Scientist: The target is a bacterial YcfA family protein, or possibly one domain of it, and the binder is a nanobody.

The target's sequence: MTVVTGKALARALEKRGWSLLRISGSHHIYGKAGSIVRLSIPIHGSKPLKQGLARHLLKLADIDQEDI

The starting nanobody: QVQLVETGGGLVQPGGSLRLSCTASGFTFIFGWMHWVRQAPGKGLEWLSSISSYGYYTSYADSVKGRFTISRDNAKNTLYLQMNSLQPDDTAVYFCARTQVIGIGYRRAYWGQGTQVTVSS

Computed backbone of the complex, before any changes:
Amino acid sequence: MTVVTGKALARALEKRGWSLLRISGSHHIYGKAGSIVRLSIPIHGSKPLKQGLARHLLKLADIDQEDI
Amino acid sequence: QVQLVETGGGLVQPGGSLRLSCTASGFTFIFGWMHWVRQAPGKGLEWLSSISSYGYYTSYADSVKGRFTISRDNAKNTLYLQMNSLQPDDTAVYFCARTQVIGIGYRRAYWGQGTQVTVSS
Repeated sequence: MTVVTGKALARALEKRGWSLLRISGSHHIYGKAGSIVRLSIPIHGSKPLKQGLARHLLKLADIDQEDI
Repeated sequence: QVQLVETGGGLVQPGGSLRLSCTASGFTFIFGWMHWVRQAPGKGLEWLSSISSYGYYTSYADSVKGRFTISRDNAKNTLYLQMNSLQPDDTAVYFCARTQVIGIGYRRAYWGQGTQVTVSS
């Protein structure tokens, strides 16, 4: 499993047309026009996301881990 | 309320450079994509460039690619357009714009008042 930080995921989302909608605490909430999907990404500097959470968010965003 | 104010326009000779600024207020700047759009005399709106919330993604119209650079300073709530190698056909009113995703399938655009750029000898 490739290590994925919250910042790296946010960067990948923005490159794919996702917009930052709001910030709640450490969580950066992303959405995309035409989708009901909302992604809540905890961002703590360079700290990696927990592996299960990273897999879940990548699947919801339809992003291959190799493209991060 | 929401305000976008462009500055930095003016008269410049062909081949010259200008830096446009757009200062935002009345909303949280990073919640939305920002854009530059221009309207030449007697013509419609021409999209020039876009930048994502944190600046990780930028895109440019072919007509300005390589000459114009979009950037944003989120700490100063300011959007920039660096324009190099200006030519007379770059003469236009330049607008900054913001798009915000509102619910499913909707985007709302907000516009500044524009700043005039004139490229002439």

Where does it sit?

Colleague: Across a helix, neighboring strands and loops. With each chain numbered sequentially, not by an antibody scheme, CDR1 covers target G17 to I23, CDR2 surrounds target E14, and CDR3 reaches the loop around target A33. Every structure and binding outcome here is computed, not measured.

Scientist: Call the best design so far the incumbent. True or false: the S53N candidate would outperform the start.

Colleague: True, it is predicted to, and it becomes the incumbent. In CDR2, serine only grazes target E14 and L20. Asparagine rests against target S19 and L20 and hydrogen-bonds to the L20 backbone. That bond may outweigh the contacts binder W33 loses with target W18 and S19.

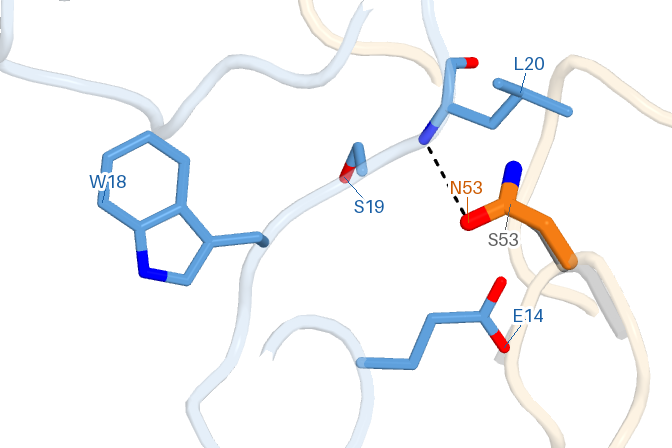
S53N near target E14, S19 and L20, with the old side chain gray, the new one orange and target residues blue. Each close-up shows one of several predicted models, with close polar atoms joined by dashes; the description keeps to bonds found in a majority of the models.

Scientist: Estimate whether S52R improves, impairs or maintains binding.

Colleague: It likely impairs it severely. This CDR2 serine sits against target E14 and hydrogen-bonds to it. Arginine could in principle pair with glutamate, but the candidate has no reliable pose, perhaps because so long a side chain lacks room.

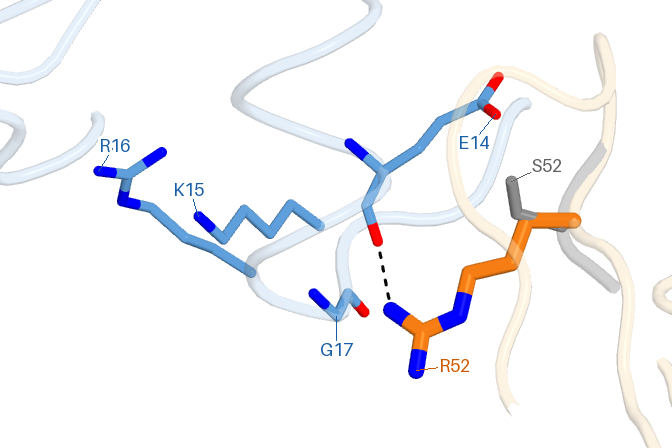
S52R beside target E14, K15, R16 and G17.

Scientist: Classify the effect of R107E on affinity: enhancing, neutral or detrimental?

Colleague: Detrimental, as modelled. Either residue at this CDR3 position touches target A33, but binder I104 loses its backbone hydrogen bond to target G34. Reversing the charge may shift the loop.

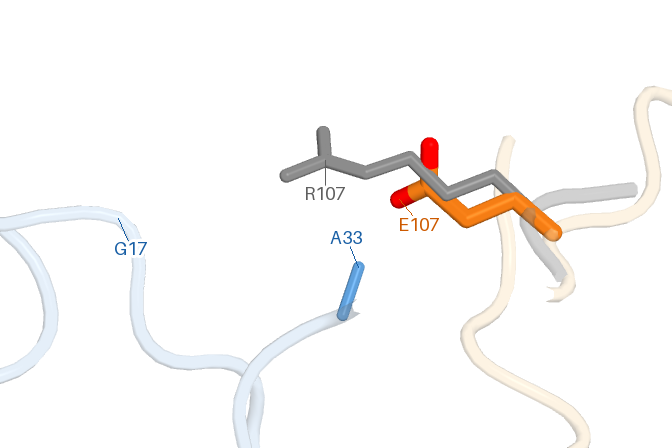
R107E with target G17 and A33.

Scientist: I'm curious whether Y57A holds the target more firmly than the incumbent does.

Colleague: Yes, more firmly in the prediction, so it is kept. The CDR2 tyrosine leans on target K15, while alanine hardly reaches target E14 or K15. The ring appears dispensable, though the contacts don't explain the gain.

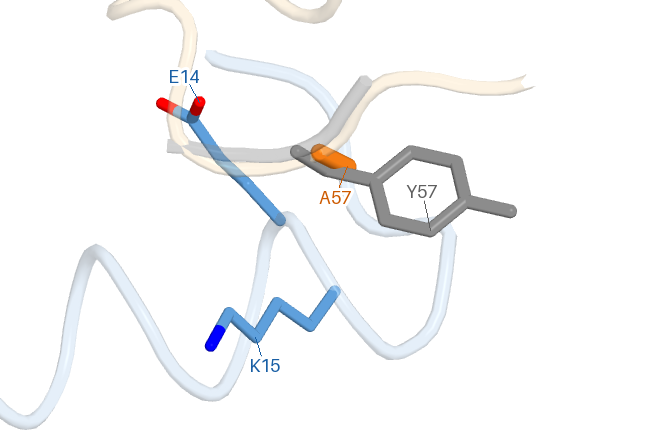
Y57A next to target E14 and K15.

Scientist: Would I30L be a step backward?

Colleague: No, a predicted step forward, and it joins the incumbent. Both side chains contact target L20 from CDR1. Leucine branches farther from the backbone and may fit that hydrophobic neighbor more comfortably.

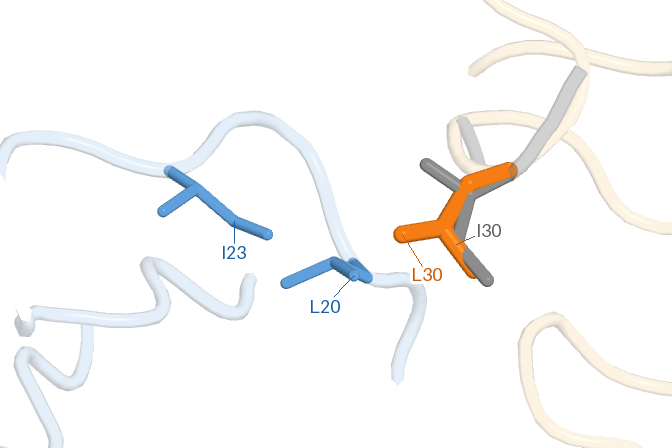
I30L with target L20 and I23.

Scientist: True or false: N53S/Y54L would outperform the incumbent.

Colleague: False, it is expected to fall far short. Reverting to serine removes the hydrogen bond to the target L20 backbone. Next door in CDR2, leucine keeps the tyrosine's contacts with target E14 and L20, but loses both packing and a hydrogen bond with target H28. Both mutations may contribute.

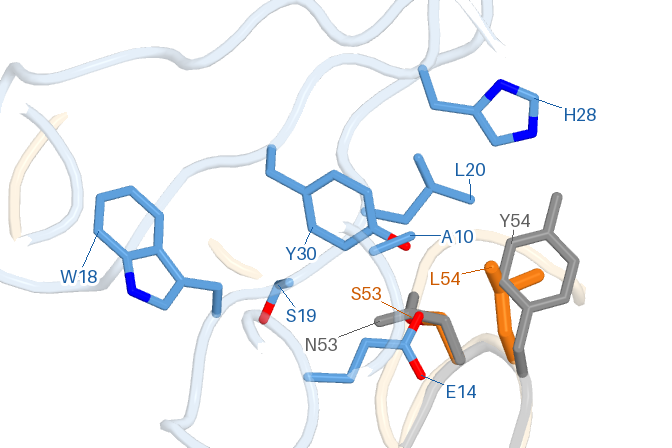
N53S/Y54L among target E14, S19, L20 and H28.

Scientist: What's your estimate for F31V/V101T: is binding improved, impaired or maintained?

Colleague: Likely impaired. In CDR1, valine still reaches target L20 through I23, though it offers less surface than phenylalanine. In CDR3, the more polar threonine keeps target L21 but lets go of A33. Other contacts shift too, with binder Y54 gaining target A10 and losing L20. Neither mutation can be blamed alone.

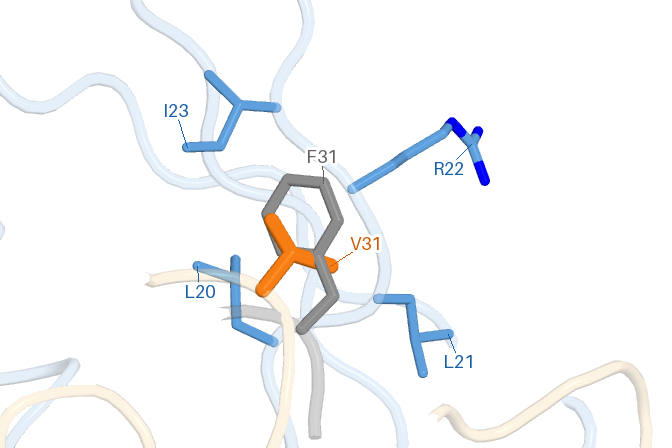
F31V against target L20, L21, R22 and I23.

Scientist: Is Y54D enhancing, neutral or detrimental?

Colleague: Strongly detrimental, by prediction. Tyrosine lies against target E14, L20 and H28, whereas the aspartate candidate cannot be placed with confidence. Removing the ring and putting a negative charge near target E14 could both hurt.

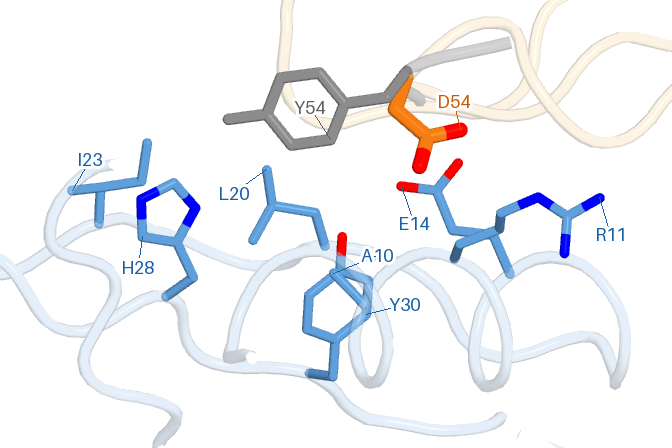
Y54D laid onto the earlier design's pose, near target E14, L20 and H28.

Scientist: I wonder whether W33N gives a firmer hold than the incumbent.

Colleague: No, the computed hold is looser. Asparagine preserves this CDR1 position's hydrogen bond to target S19, but not the tryptophan's packing against target G17 and S19 or its bond to the W18 backbone. A small amide apparently does only part of the indole's job.

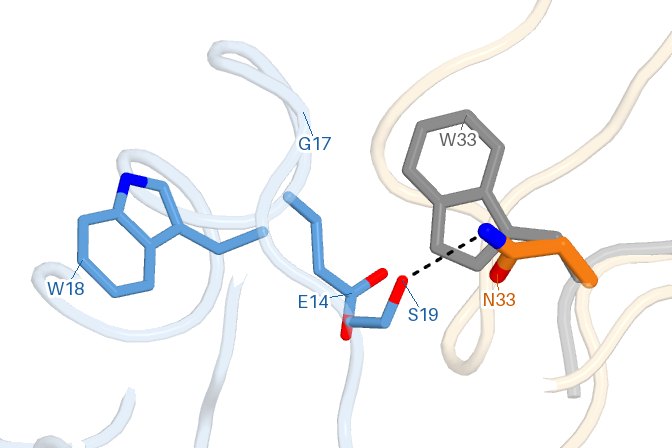
W33N beside target G17, W18 and S19.

Scientist: Would Y56D set the binder back?

Colleague: Yes, predicted binding worsens sharply. This CDR2 tyrosine lies along the target helix at A10, R11 and E14, and its backbone bonds to target K15. With aspartate, no dependable pose emerges. It probably covers too little of the helix and may repel target E14.

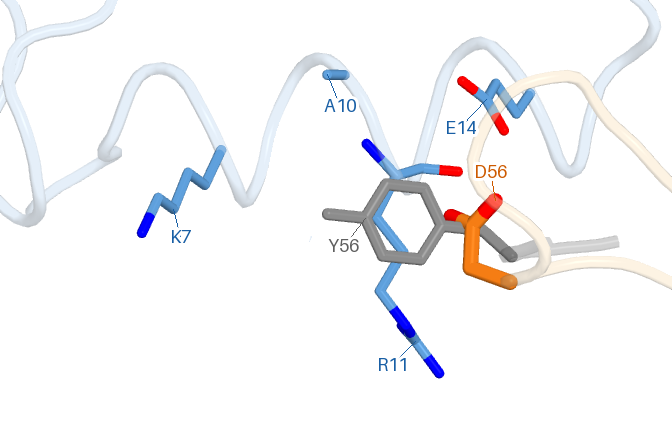
Y56D overlaid on the earlier design's pose, with target K7, A10, R11 and E14.

Scientist: True or false: S52M/R107Q would beat the incumbent.

Colleague: False, it is predicted to do far worse. Methionine touches target E14 and G17 but forfeits the serine's hydrogen bond, and glutamine only skims target A33. CDR2's backbone bonds to target E14 rearrange, while binder V101 loses target A33 and binder G103 loses its bond to target R38. Both positions also fare badly when mutated singly to other residues, so either may matter.

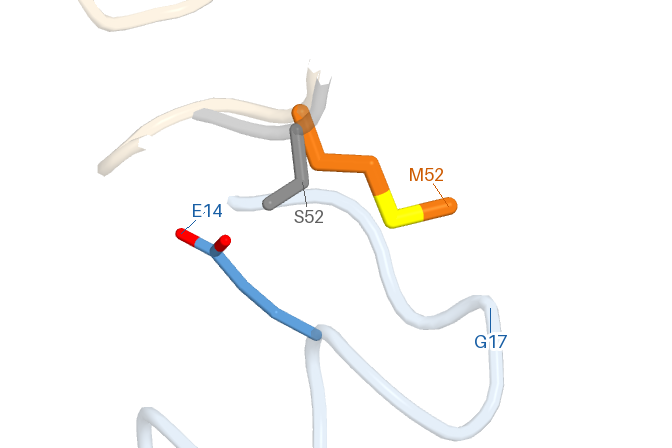
S52M near target E14 and G17.

Scientist: Do you expect Y56Q/I104T to improve, impair or maintain binding?

Colleague: It likely impairs it greatly. Binder Y56 covers the target helix, while I104 in CDR3 rests on target S35 and I36 and makes backbone bonds to that loop. Both replacements offer less nonpolar surface, but the pose is too uncertain to say which contacts go.

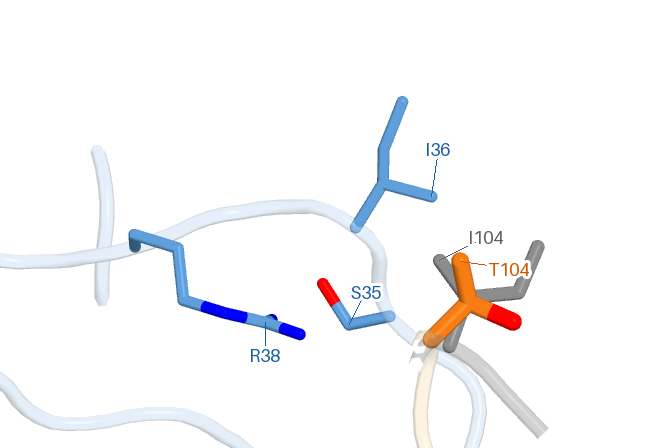
I104T with target S35, I36 and R38.

Scientist: How would you classify F31G: enhancing, neutral or detrimental?

Colleague: Highly detrimental in the prediction. Phenylalanine spans the target strand from L20 to I23, while glycine scarcely meets L20. CDR3 also loses bonds to target G34 and R38 and contact with A33, suggesting that the ring helps seat the whole binder.

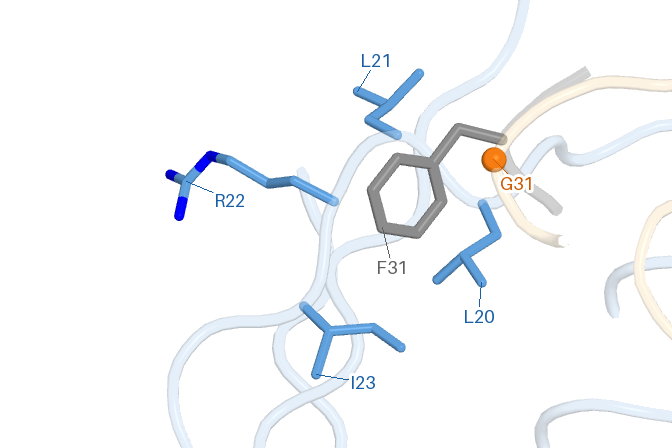
F31G alongside target L20, L21, R22 and I23.

Scientist: I'd like to know whether Y54I binds more firmly than the incumbent.

Colleague: No, much less firmly, as computed, and with no trustworthy pose. Isoleucine lacks the flat ring and the hydroxyl that tyrosine offers target H28, so hydrophobicity alone seems insufficient.

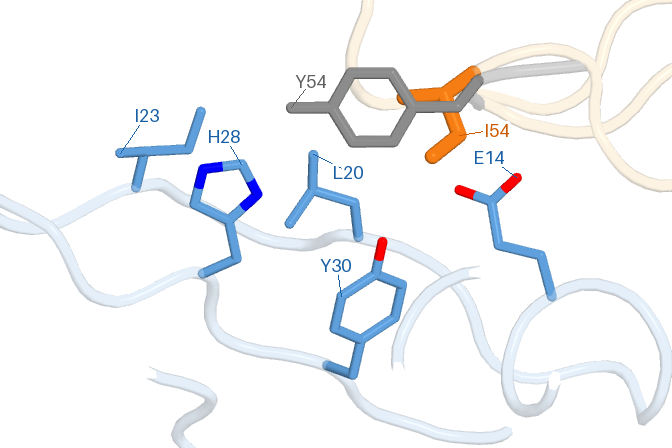
Y54I amid target E14, L20, I23, H28 and Y30.

Scientist: Would Y56W/I102R be a step backward?

Colleague: No, it is a predicted advance and becomes the incumbent. Tryptophan keeps target A10, R11 and E14 and adds K7, though the backbone bond to target K15 goes. In CDR3, isoleucine has no stable contact, whereas arginine meets target G17 and bonds through its backbone to target S19.

That loop also rearranges. Binder Q100, V101 and Y106 pick up target L21, S19 and A33 respectively, while binder V101 leaves target L21 and the backbone bonds to target G34 and R38 disappear. Wider helix coverage, the new CDR3 arrangement or both could account for the gain.

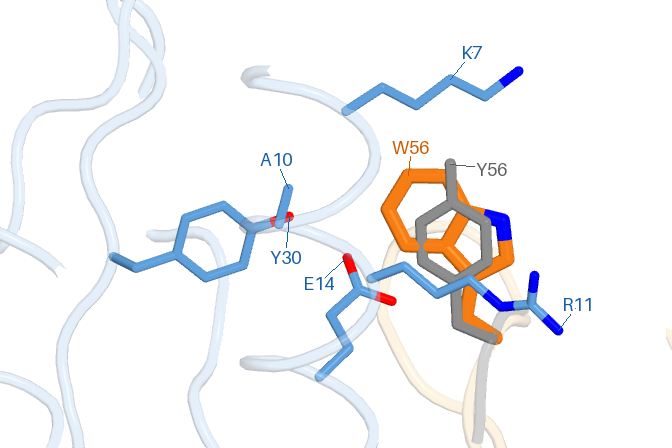
Y56W against target K7, A10, R11 and E14.

Scientist: True or false: N53F/R102T would outperform that incumbent.

Colleague: False, it is expected to underperform badly. Phenylalanine contacts target E14, S19 and L20, but its side chain cannot bond to the L20 backbone. Threonine loses the arginine's hold on target G17 and S19, and binder W33 parts from those same residues. The two mutations' shares can't be separated.

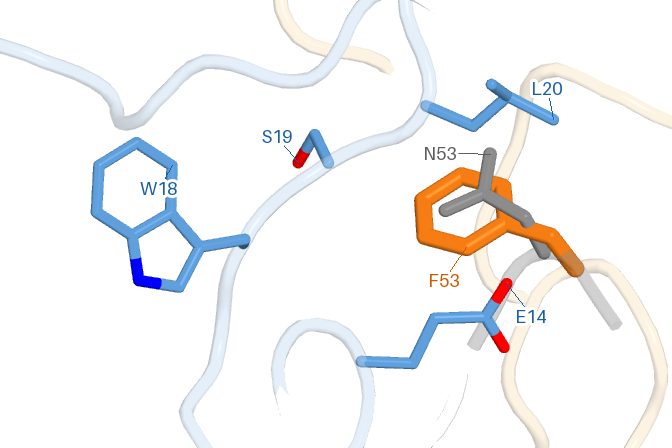
N53F beside target E14, W18, S19 and L20.

Scientist: Estimate the effect of N53V: improved, impaired or maintained binding?

Colleague: Likely much impaired, with no convincing pose. Valine is close to asparagine in size, but branches next to the backbone and has no amide. As with serine and phenylalanine, a missing bond to the target L20 backbone is a plausible cause.

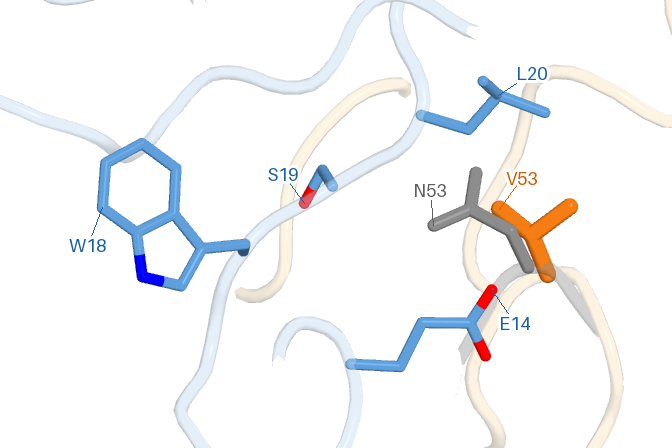
N53V near target E14, W18, S19 and L20.

Scientist: Classify Y54N: enhancing, neutral or detrimental?

Colleague: Severely detrimental to modelled affinity, and its placement is unresolved. Asparagine can hydrogen-bond, but is probably too short to bridge target E14, L20 and H28. Together with leucine, isoleucine and aspartate, it suggests that this spot needs tyrosine's combination of reach, ring and polar tip.

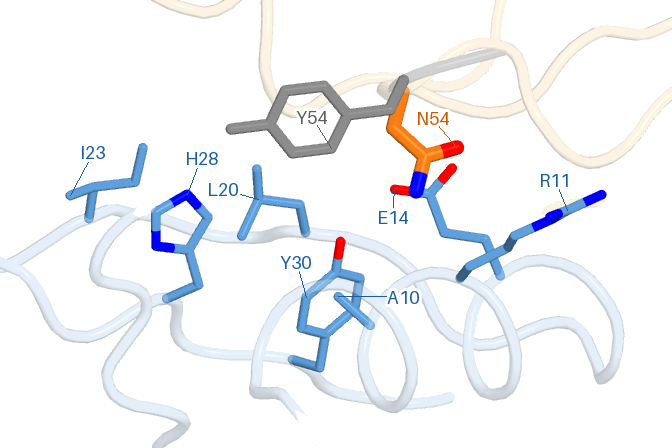
Y54N placed on the earlier design's pose, near target E14, L20 and H28.

Scientist: Which candidate is best overall?

Colleague: The one carrying I30L/S53N/Y56W/Y57A/I102R. It is predicted to bind far better than the start, with a confidently modelled interface.

Its sequence: QVQLVETGGGLVQPGGSLRLSCTASGFTFLFGWMHWVRQAPGKGLEWLSSISNYGWATSYADSVKGRFTISRDNAKNTLYLQMNSLQPDDTAVYFCARTQVRGIGYRRAYWGQGTQVTVSS

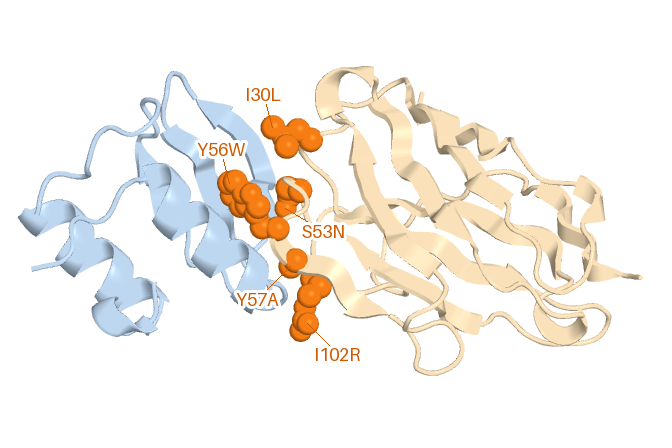
The whole final complex, with the target pale blue, the binder pale orange and side chains that differ from the start as orange spheres.

Scientist: So what does this target want from a binder?

Colleague: The predictions favor aromatic packing around well-placed hydrogen bonds. In CDR1, that means F31 across the target strand, W33 over target G17 and S19, and leucine at 30 against target L20. In CDR2, they favor a small S52 bonding to target E14, N53 bonding to the target L20 backbone, Y54 reaching target H28, and a large aromatic at 56 along the helix. Alanine suffices at binder position 57.

In CDR3, Q100, V101, R102 and Y106 contact the target's strand and loops, though binder R102 and W56 are supported only as a pair. The predictions argue against bulk at binder position 52, losing the amide at 53, glutamate at 107, and smaller, nonaromatic residues at 31, 33, 54 or 56.